A helical minibinder against a sponge nucleotidyl transferase domain-containing protein

The starting design is a 63-residue minibinder that lays its second and third helices across strands and loops of its target, a nucleotidyl transferase domain-containing protein from Amphimedon queenslandica.

Target sequence: MEANRMIGQHSSSFMLDSGTSGQGIKSSAISGDSVVDESTQLSDKVSVKRSMIGRHCVIGEKVKVINSVIMDHVVIGESCTIQNSILCNQVRLEEKATLKDCTVGPRVTINSKAEHKGELLVEDSELDF

Starting binder sequence: DEELIKKYYERFKRLVESGDFSKENRKEMIETFLTLSSLYAERGDYKSAYEVFEILKRAMERQ

Computed backbone of the complex, before any changes:
């Protein structure tokens, strides 16, 4: 069917329109080498650099996304940092999580304040008991 | 640069077509993808960036 894609057109103007080097800009910043789908919601103080963010994501306040791939329907809590990582569909990061050099499989939830470096994170095993 | 884009596009396709999505191949595929996506984005070619993104998503889904 038809695809309703409008990339880089909506709410992303703040990332590219700061032709003045003003320090009073307090909205989200998306670097010119990044692509963020228009259906994705970016909260205040989000920073996106060298990254791709797909459809229907919700990105919390103060989140930093650097050199990363975020697929579709991903929810990222506030103050998370994602570097050099890939987050597959329906991944959920709770607040203040830090990921560096990670690959996170579909539907995985990363707990609040978790720190992972260089890991492959996949759906958790079955219940133990 | 178009030659650089062609180089990374071919590398990306080879990595995806290899069918080896474990470990280091996944990392190389993602790094190659981000470089390619960045090159497209710097030129304003978001359509191409999204096309390769769809390829990556399908490849990761099969695993």
């Amino acid at each position: 069917m038809e695809a309703n894609r409008m990339i880089g057109q909506h709410s992303s103007s703040f990332m590219l329109d700061s032709g003045t080097s003003g320090q009073g800009i307090k909205s989200s910043a998306i670097s010119g080498d990044s692509v963020v789908d228009e259906s994705t919601q970016l909260s205040d103080k989000v920073s996106v650099k060298r990254s791709m963010i797909g459809r229907h994501c919700v990105i919390g306040e103060k989140v930093k996304v650097i050199n990363s791939v975020i697929m579709d329907h991903v929810v990222i809590g506030e103050s998370c940092t994602i570097q050099n990582s890939i987050l597959c569909n329906q991944v959920r990061l709770e607040e203040k999580a830090t990921l560096k050099d990670c690959t996170v499989g579909p539907r995985v939830t990363i707990n609040s304040k978790a720190e992972h470096k260089g890991e492959l994170l996949v759906e958790d095993s079955e219940l133990d008991f | 640069d178009e030659e650089l884009i062609k180089k990374y596009y071919e590398r990306f396709k080879r990595l995806v077509e290899s069918g080896d999505f474990s470990k280091e191949n996944r990392k190389e595929m993602i790094e190659t993808f981000l470089t390619l996506s960045s090159l497209y984005a710097e030129r304003g070619d978001y359509k191409s960036a999204y096309e390769v993104f769809e390829i990556l998503k399908r490849a990761m889904e099969r695993q």

On binder helix 2, I30 rests on target I86, F33 on target M52 and V69, and L34 on target N67, S68 and V69. On helix 3, Y50 hydrogen-bonds to target D37, K57 forms a salt bridge with target D72, and F53, L56 and M60 gather around target M71. However believable, all structures and binding effects here are computed, not measured. Each trial is built on and compared with the current lead, the best design so far.

Trial 1, F33Y, is predicted to be damaging. The original ring lies against target M52 and V69, and with tyrosine the binder cannot be placed reliably. The added hydroxyl may be costly to bury against such nonpolar side chains.

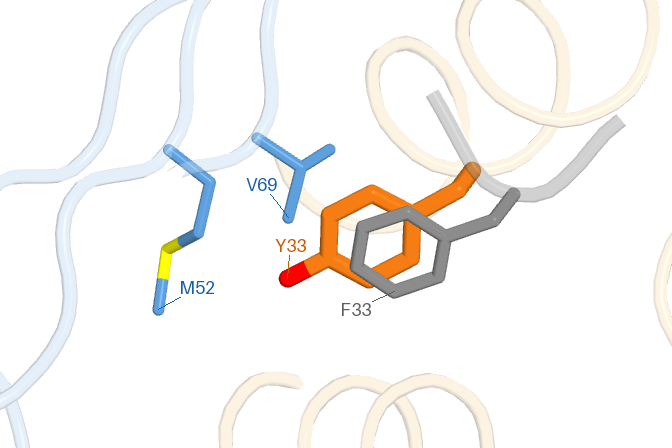
F33Y beside target M52 and V69, with the old side chain gray, the new one orange and target residues blue. Throughout, dashed lines are the polar contacts of just the one model drawn; the text follows the consensus of the predictions, so the two can differ.

In trial 2, L56M is predicted to be damaging. Leucine contacts target M71, whereas the variant has no dependable binding position. Methionine is also hydrophobic, so its flexibility or unbranched shape may be the difficulty.

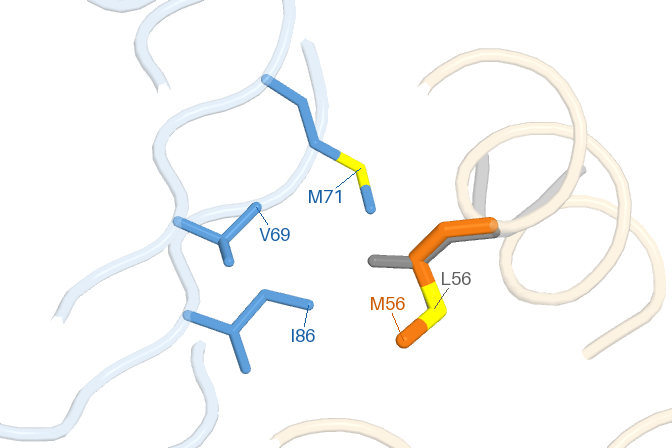
L56M laid onto the earlier pose, near target V69, M71 and I86.

Trial 3 makes R26K+S37D+A41Y+E42G, and the prediction is that the set is damaging. Binder R26, S37 and A41 only graze the target, while E42 sits near the like charge of target D33. The variant's placement is uncertain. Any relief from removing E42 may be outweighed by a new charge near target M52, a bulky ring near target V35 or a helix-loosening glycine.

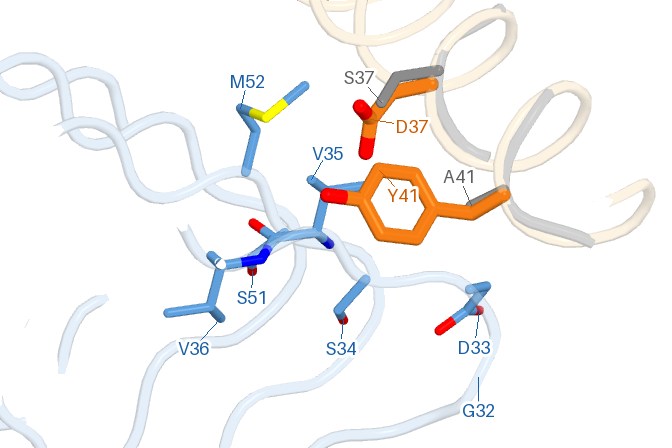
A41Y and S37D laid onto the earlier pose, near target D33, V35 and M52.

S38D+Y50N+F53L+K57F, trial 4, is predicted to be damaging. It removes two contacting rings from helix 3 and the lysine that pairs with target D72, and puts an acid near target D33. No clear binding arrangement emerges, and the blame cannot be assigned to one replacement.

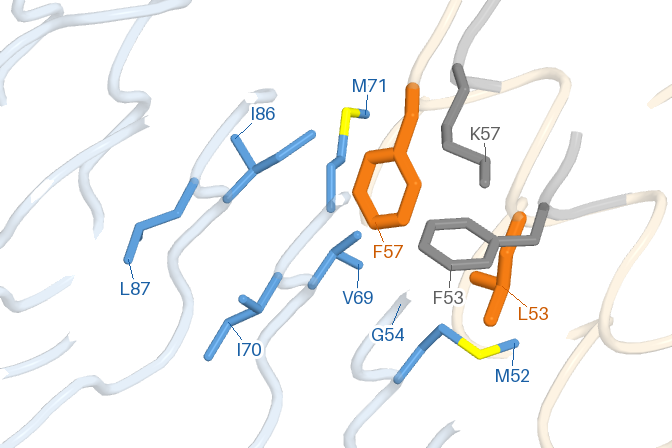
F53L and K57F laid onto the earlier pose, near target M52, V69 and M71.

Trial 5 brings K27R+L34E+S38Y+M60Y, predicted to be damaging. Binder K27 and S38 are peripheral, but L34 reaches target V69 and M60 meets target M71 and C88. Charged or polar groups may suit those surfaces poorly, though the modelled complex is too uncertain to show it.

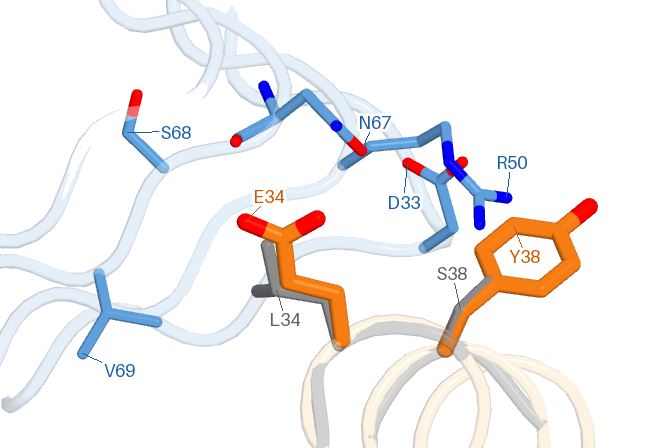
L34E and S38Y laid onto the earlier pose, near target D33, R50, N67 and V69.

For trial 6, F33W+A41T, the predicted effect is damaging. The binder no longer settles convincingly on the target. Tryptophan may be too large for the space by target M52 and V69, although threonine, a poorer helix former than the alanine near target V35, could contribute.

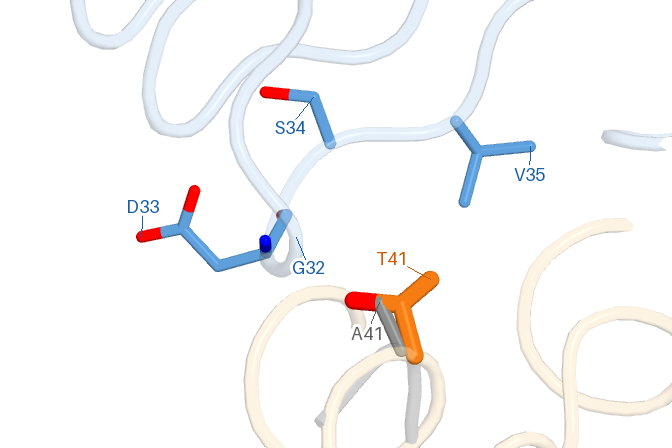
A41T laid onto the earlier pose, near target G32, D33, S34 and V35.

Trial 7, S37M, is predicted to be strongly advantageous. Serine scarcely reaches target M52, while methionine lies against it, and binder I30 gains contact with target N84. Since this replacement stands alone, it earns the credit: a longer nonpolar side chain probably fills space that serine leaves empty. This variant becomes the current lead.

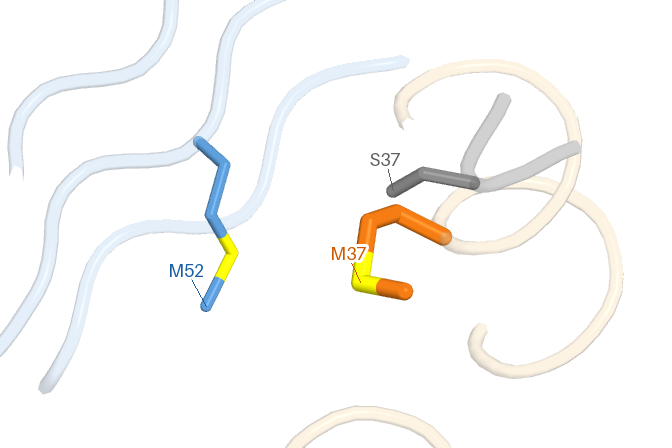
S37M beside target M52.

In trial 8, K6R+I30L is predicted to be severely damaging. The binder shifts, so position 30 leaves target N67, N84, S85 and I86 for target V35 and M52. Binder R26 loses its hydrogen bonds to target T103 and the D101 backbone. Position 6, on helix 1, has no lasting target contact in either form, so the contacts do not explain its part.

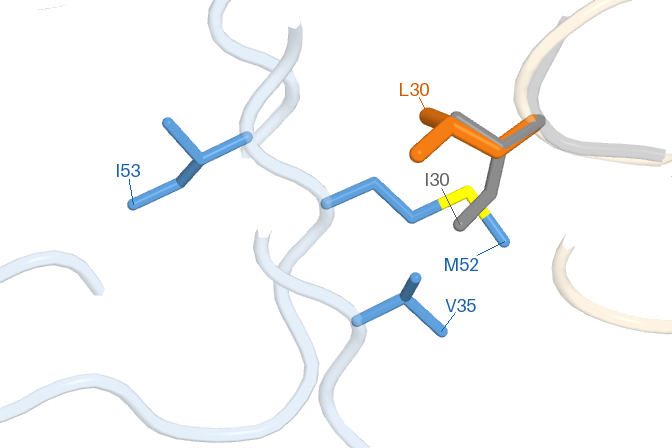
I30L near target V35, M52 and I53, with the old binder laid onto the new pose.

Trial 9 pairs L34I+Y50F, with a strongly damaging predicted effect. In the current lead, L34 touches target R50, S51, M52, N67 and V69, and Y50 hydrogen-bonds to target D37. The replacements move a side-chain branch toward the backbone and delete the bonding hydroxyl. Either could matter, but the variant has no trustworthy placement to inspect.

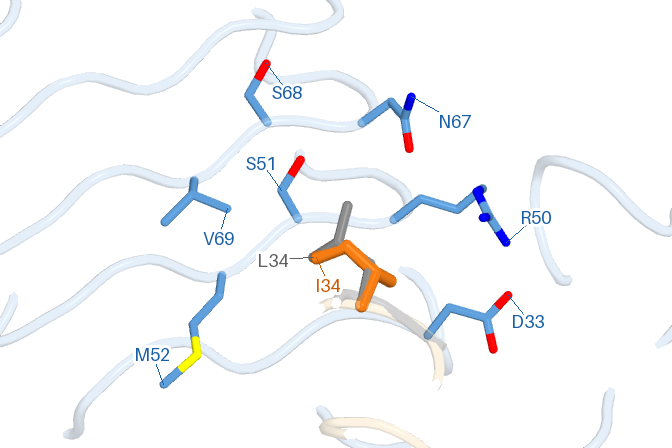
L34I among target R50, S51, M52, N67 and V69.

R26H+L34F+S38N+E61G, trial 10, is predicted to be highly damaging. The binder sits differently altogether: H26 meets target I7 in place of D101 and T103, F34 lies on target M52 and G54, and N38 hydrogen-bonds to target N89. Position 61 loses its faint contact. The new interactions apparently fail to repay those given up.

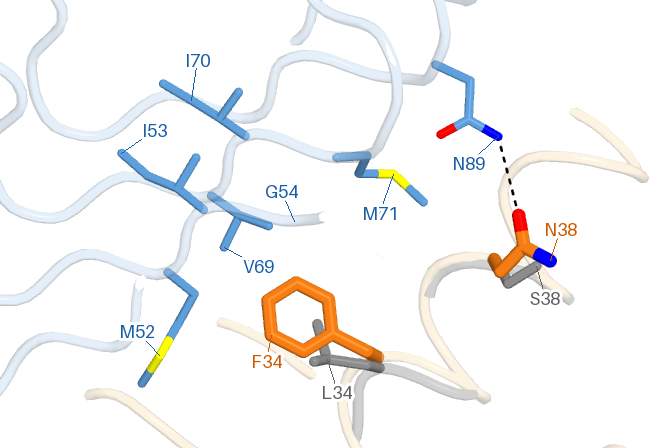
L34F and S38N near target M52, G54 and N89, with the old binder laid onto the new pose.

Trial 11, I30L+Y50F, is predicted to be severely damaging. Binder L30 stays on target N84, S85 and I86 and reaches S68 and V69. Binder F50 touches target D37 but cannot hydrogen-bond to it, and R26 loses its bond to the target D101 backbone. These polar losses may matter in this setting, though neither is tested alone.

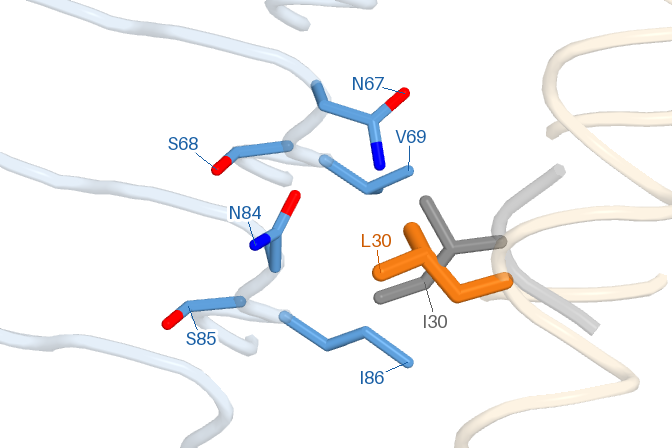
I30L beside target S68, V69, N84, S85 and I86.

In trial 12, the predictions find R26Y+M29F damaging. Tyrosine leans on target D101 without arginine's hydrogen bonds, and position 29 still only brushes target I86. Binder K27 gains a salt bridge to target D101, which seemingly cannot offset the lost bonds and the separation of binder M37 from target M52.

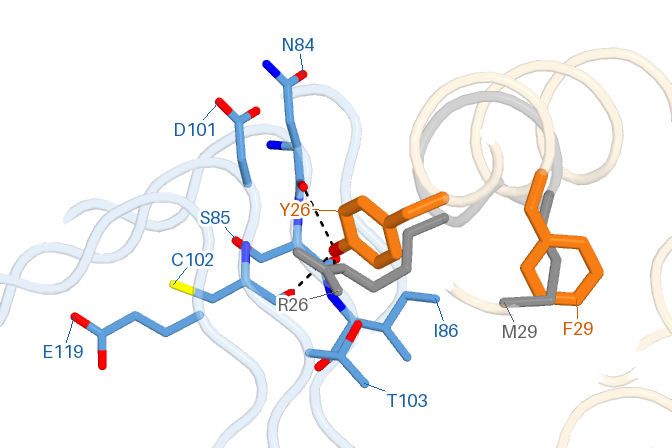
R26Y and M29F near target I86, D101 and T103.

Trial 13 makes F33M, predicted to be strongly damaging. Without the ring against target M52 and V69, the binder finds no reliable seat. Together with the tyrosine and tryptophan variants, this suggests that the site prefers a flat, nonpolar side chain of phenylalanine's size.

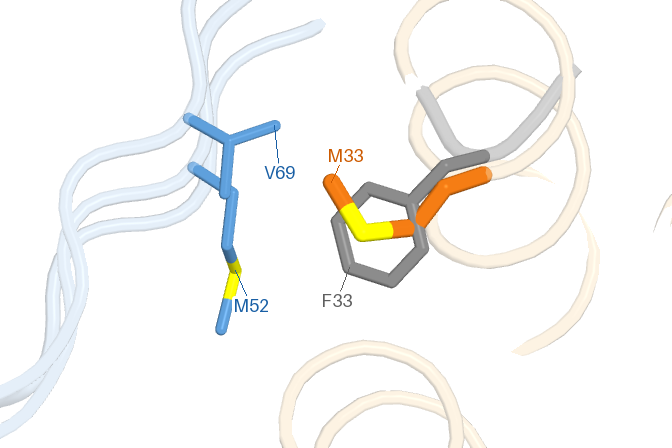
F33M laid onto the earlier pose, beside target M52 and V69.

I30L+Y46R, trial 14, is predicted to be highly advantageous. Position 30 trades target N67 for V69 while keeping N84, S85 and I86. Where binder Y46 only skims target V35, R46 lies against target F14. The binder shifts, bringing its L34, A41 and Y50 against target S68, D33 and D37, respectively. Its E54 escapes the like charge of target D72, although R26 loses its bond to the target D101 backbone.

Both earlier variants containing I30L fare badly, which points to R46 or to the pairing, but Y46R is never tried alone. Both replacements enter the current lead.

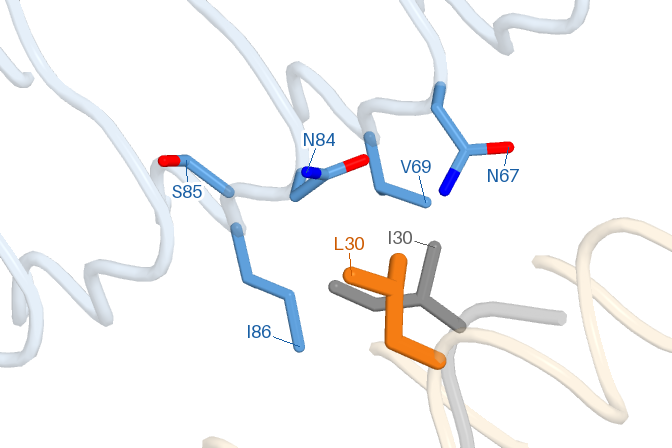
I30L beside target N67, V69, N84, S85 and I86.

Trial 15, E54D, is predicted to be tolerated, leaving the design essentially level. The shorter acid gives up a salt bridge with target R55 and hardly reaches it, suggesting that this bridge contributes little overall. The current lead keeps E54.

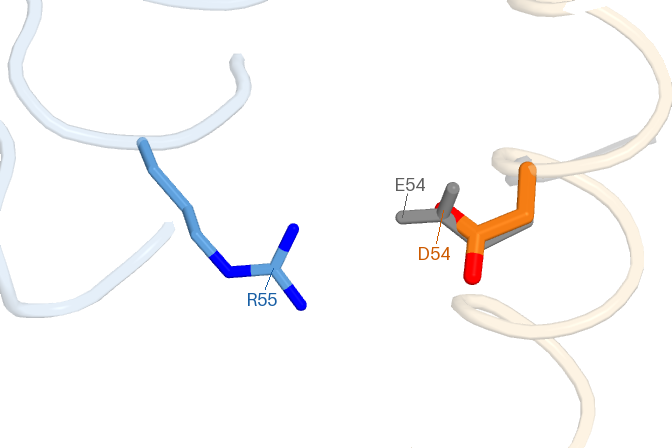
E54D beside target R55.

In trial 16, S38N is predicted to be damaging. Both side chains contact target D33, but the larger amide may nudge helix 2 out of place. Binder K23 loses its hydrogen bond to the target G118 backbone, L34 and A41 part from target R50 and D33, and E54 again approaches target D72.

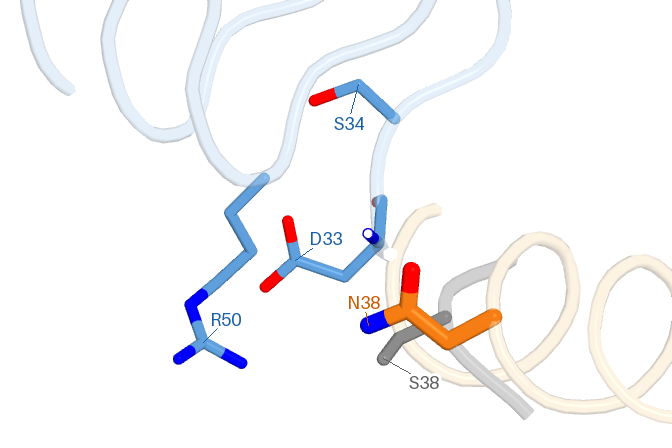
S38N near target D33, S34 and R50.

Trial 17 combines L34I+Y50F+F53L+M60F, and the predicted effect is advantageous. Binder I34 keeps target R50, N67 and S68 but releases S51 and V69. Binder F50 stays on target V35, D37 and M52 without the hydrogen bond, L53 retains only target M52, and F60 sets a ring on methionine's former partners, target M71, I86 and C88. Binder A49 and K57 gain packing against target M52 and D72, while binder E31 and T35 lose polar links to target R50.

L34I+Y50F is strongly damaging in the predictions for trial 9, so context seems decisive. Perhaps the shifted binder, with a smaller residue at 53 and a larger one at 60, accommodates that pair better. All four replacements pass into the current lead.

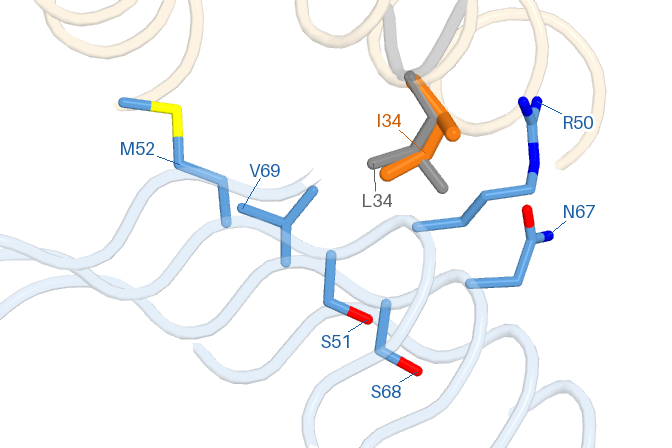
L34I among target R50, S51, N67, S68 and V69.

M37A+R46Y, trial 18, is predicted to be severely damaging. In the current lead, M37 spans target S34, V35, S51 and M52, and R46 now hydrogen-bonds to the backbone of target V36. Alanine only grazes that surface, and tyrosine exchanges the bond for contact with target V35. This agrees with trials 7 and 14, without separating the two losses.

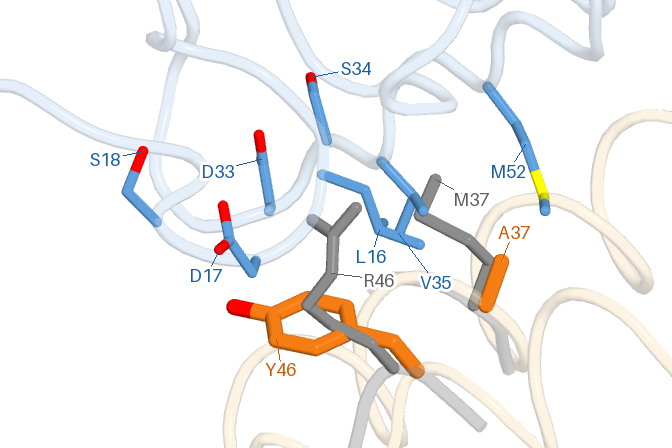
M37A and R46Y near target D33, S34, V35 and M52.

Trial 19 makes S38T+F60R, predicted to be strongly damaging. The binder's position becomes uncertain. Arginine probably suits the nonpolar patch of target M71, I86 and C88 much less than phenylalanine does, and threonine may add crowding where serine lightly touches target D33 and R50.

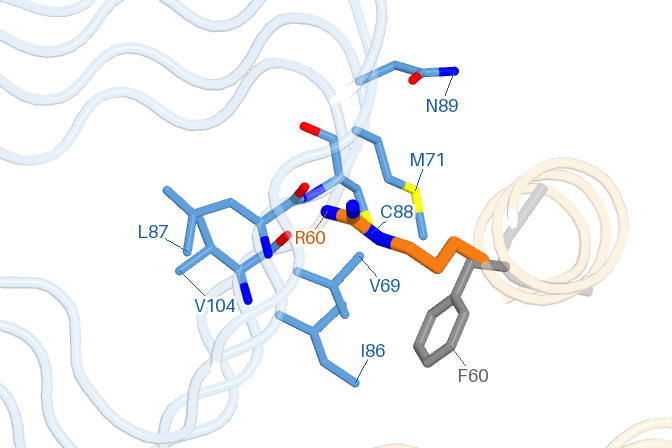
F60R laid onto the earlier pose, near target M71, I86 and C88.

The best design overall comes from trial 17 and carries I30L+L34I+S37M+Y46R+Y50F+F53L+M60F. It is predicted to be far better than the start, with a confidently modelled interface.

Final binder sequence: DEELIKKYYERFKRLVESGDFSKENRKEMLETFITLMSLYAERGDRKSAFEVLEILKRAFERQ

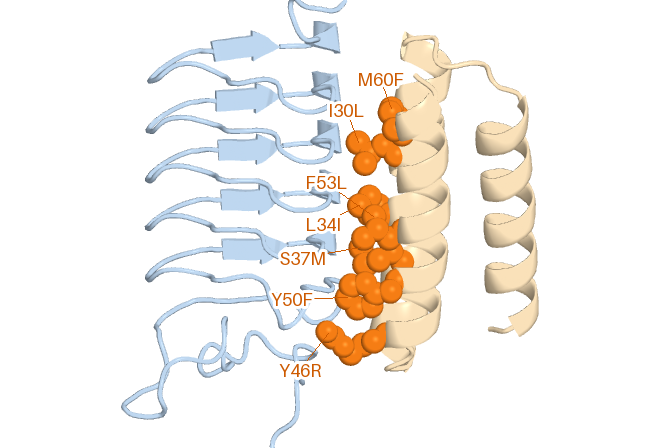
The final complex, with the target pale blue, the binder pale orange and side chains that differ from the start as orange spheres.

Against this target, the predictions favor a well-fitted nonpolar face covering target M52, V69, M71 and I86. The clearest evidence supports phenylalanine at binder position 33, the long reach of methionine at 37 and leucine at 56. Binder L30, I34, F50, L53 and F60 complete that face, but are supported only in combination. Around it, the favored design has R46 bonding to the target V36 backbone, R26 to target T103 and K23 to the target G118 backbone, with K57 paired to target D72. A small serine is preferred at 38, while either acid serves at 54.

The predictions argue against exchanging F33 even for its chemical relatives. With less certainty, since the replacements come in groups, they also discourage putting charge at 34, 37 or 60, shortening M37, or giving up the arginines at 26 and 46.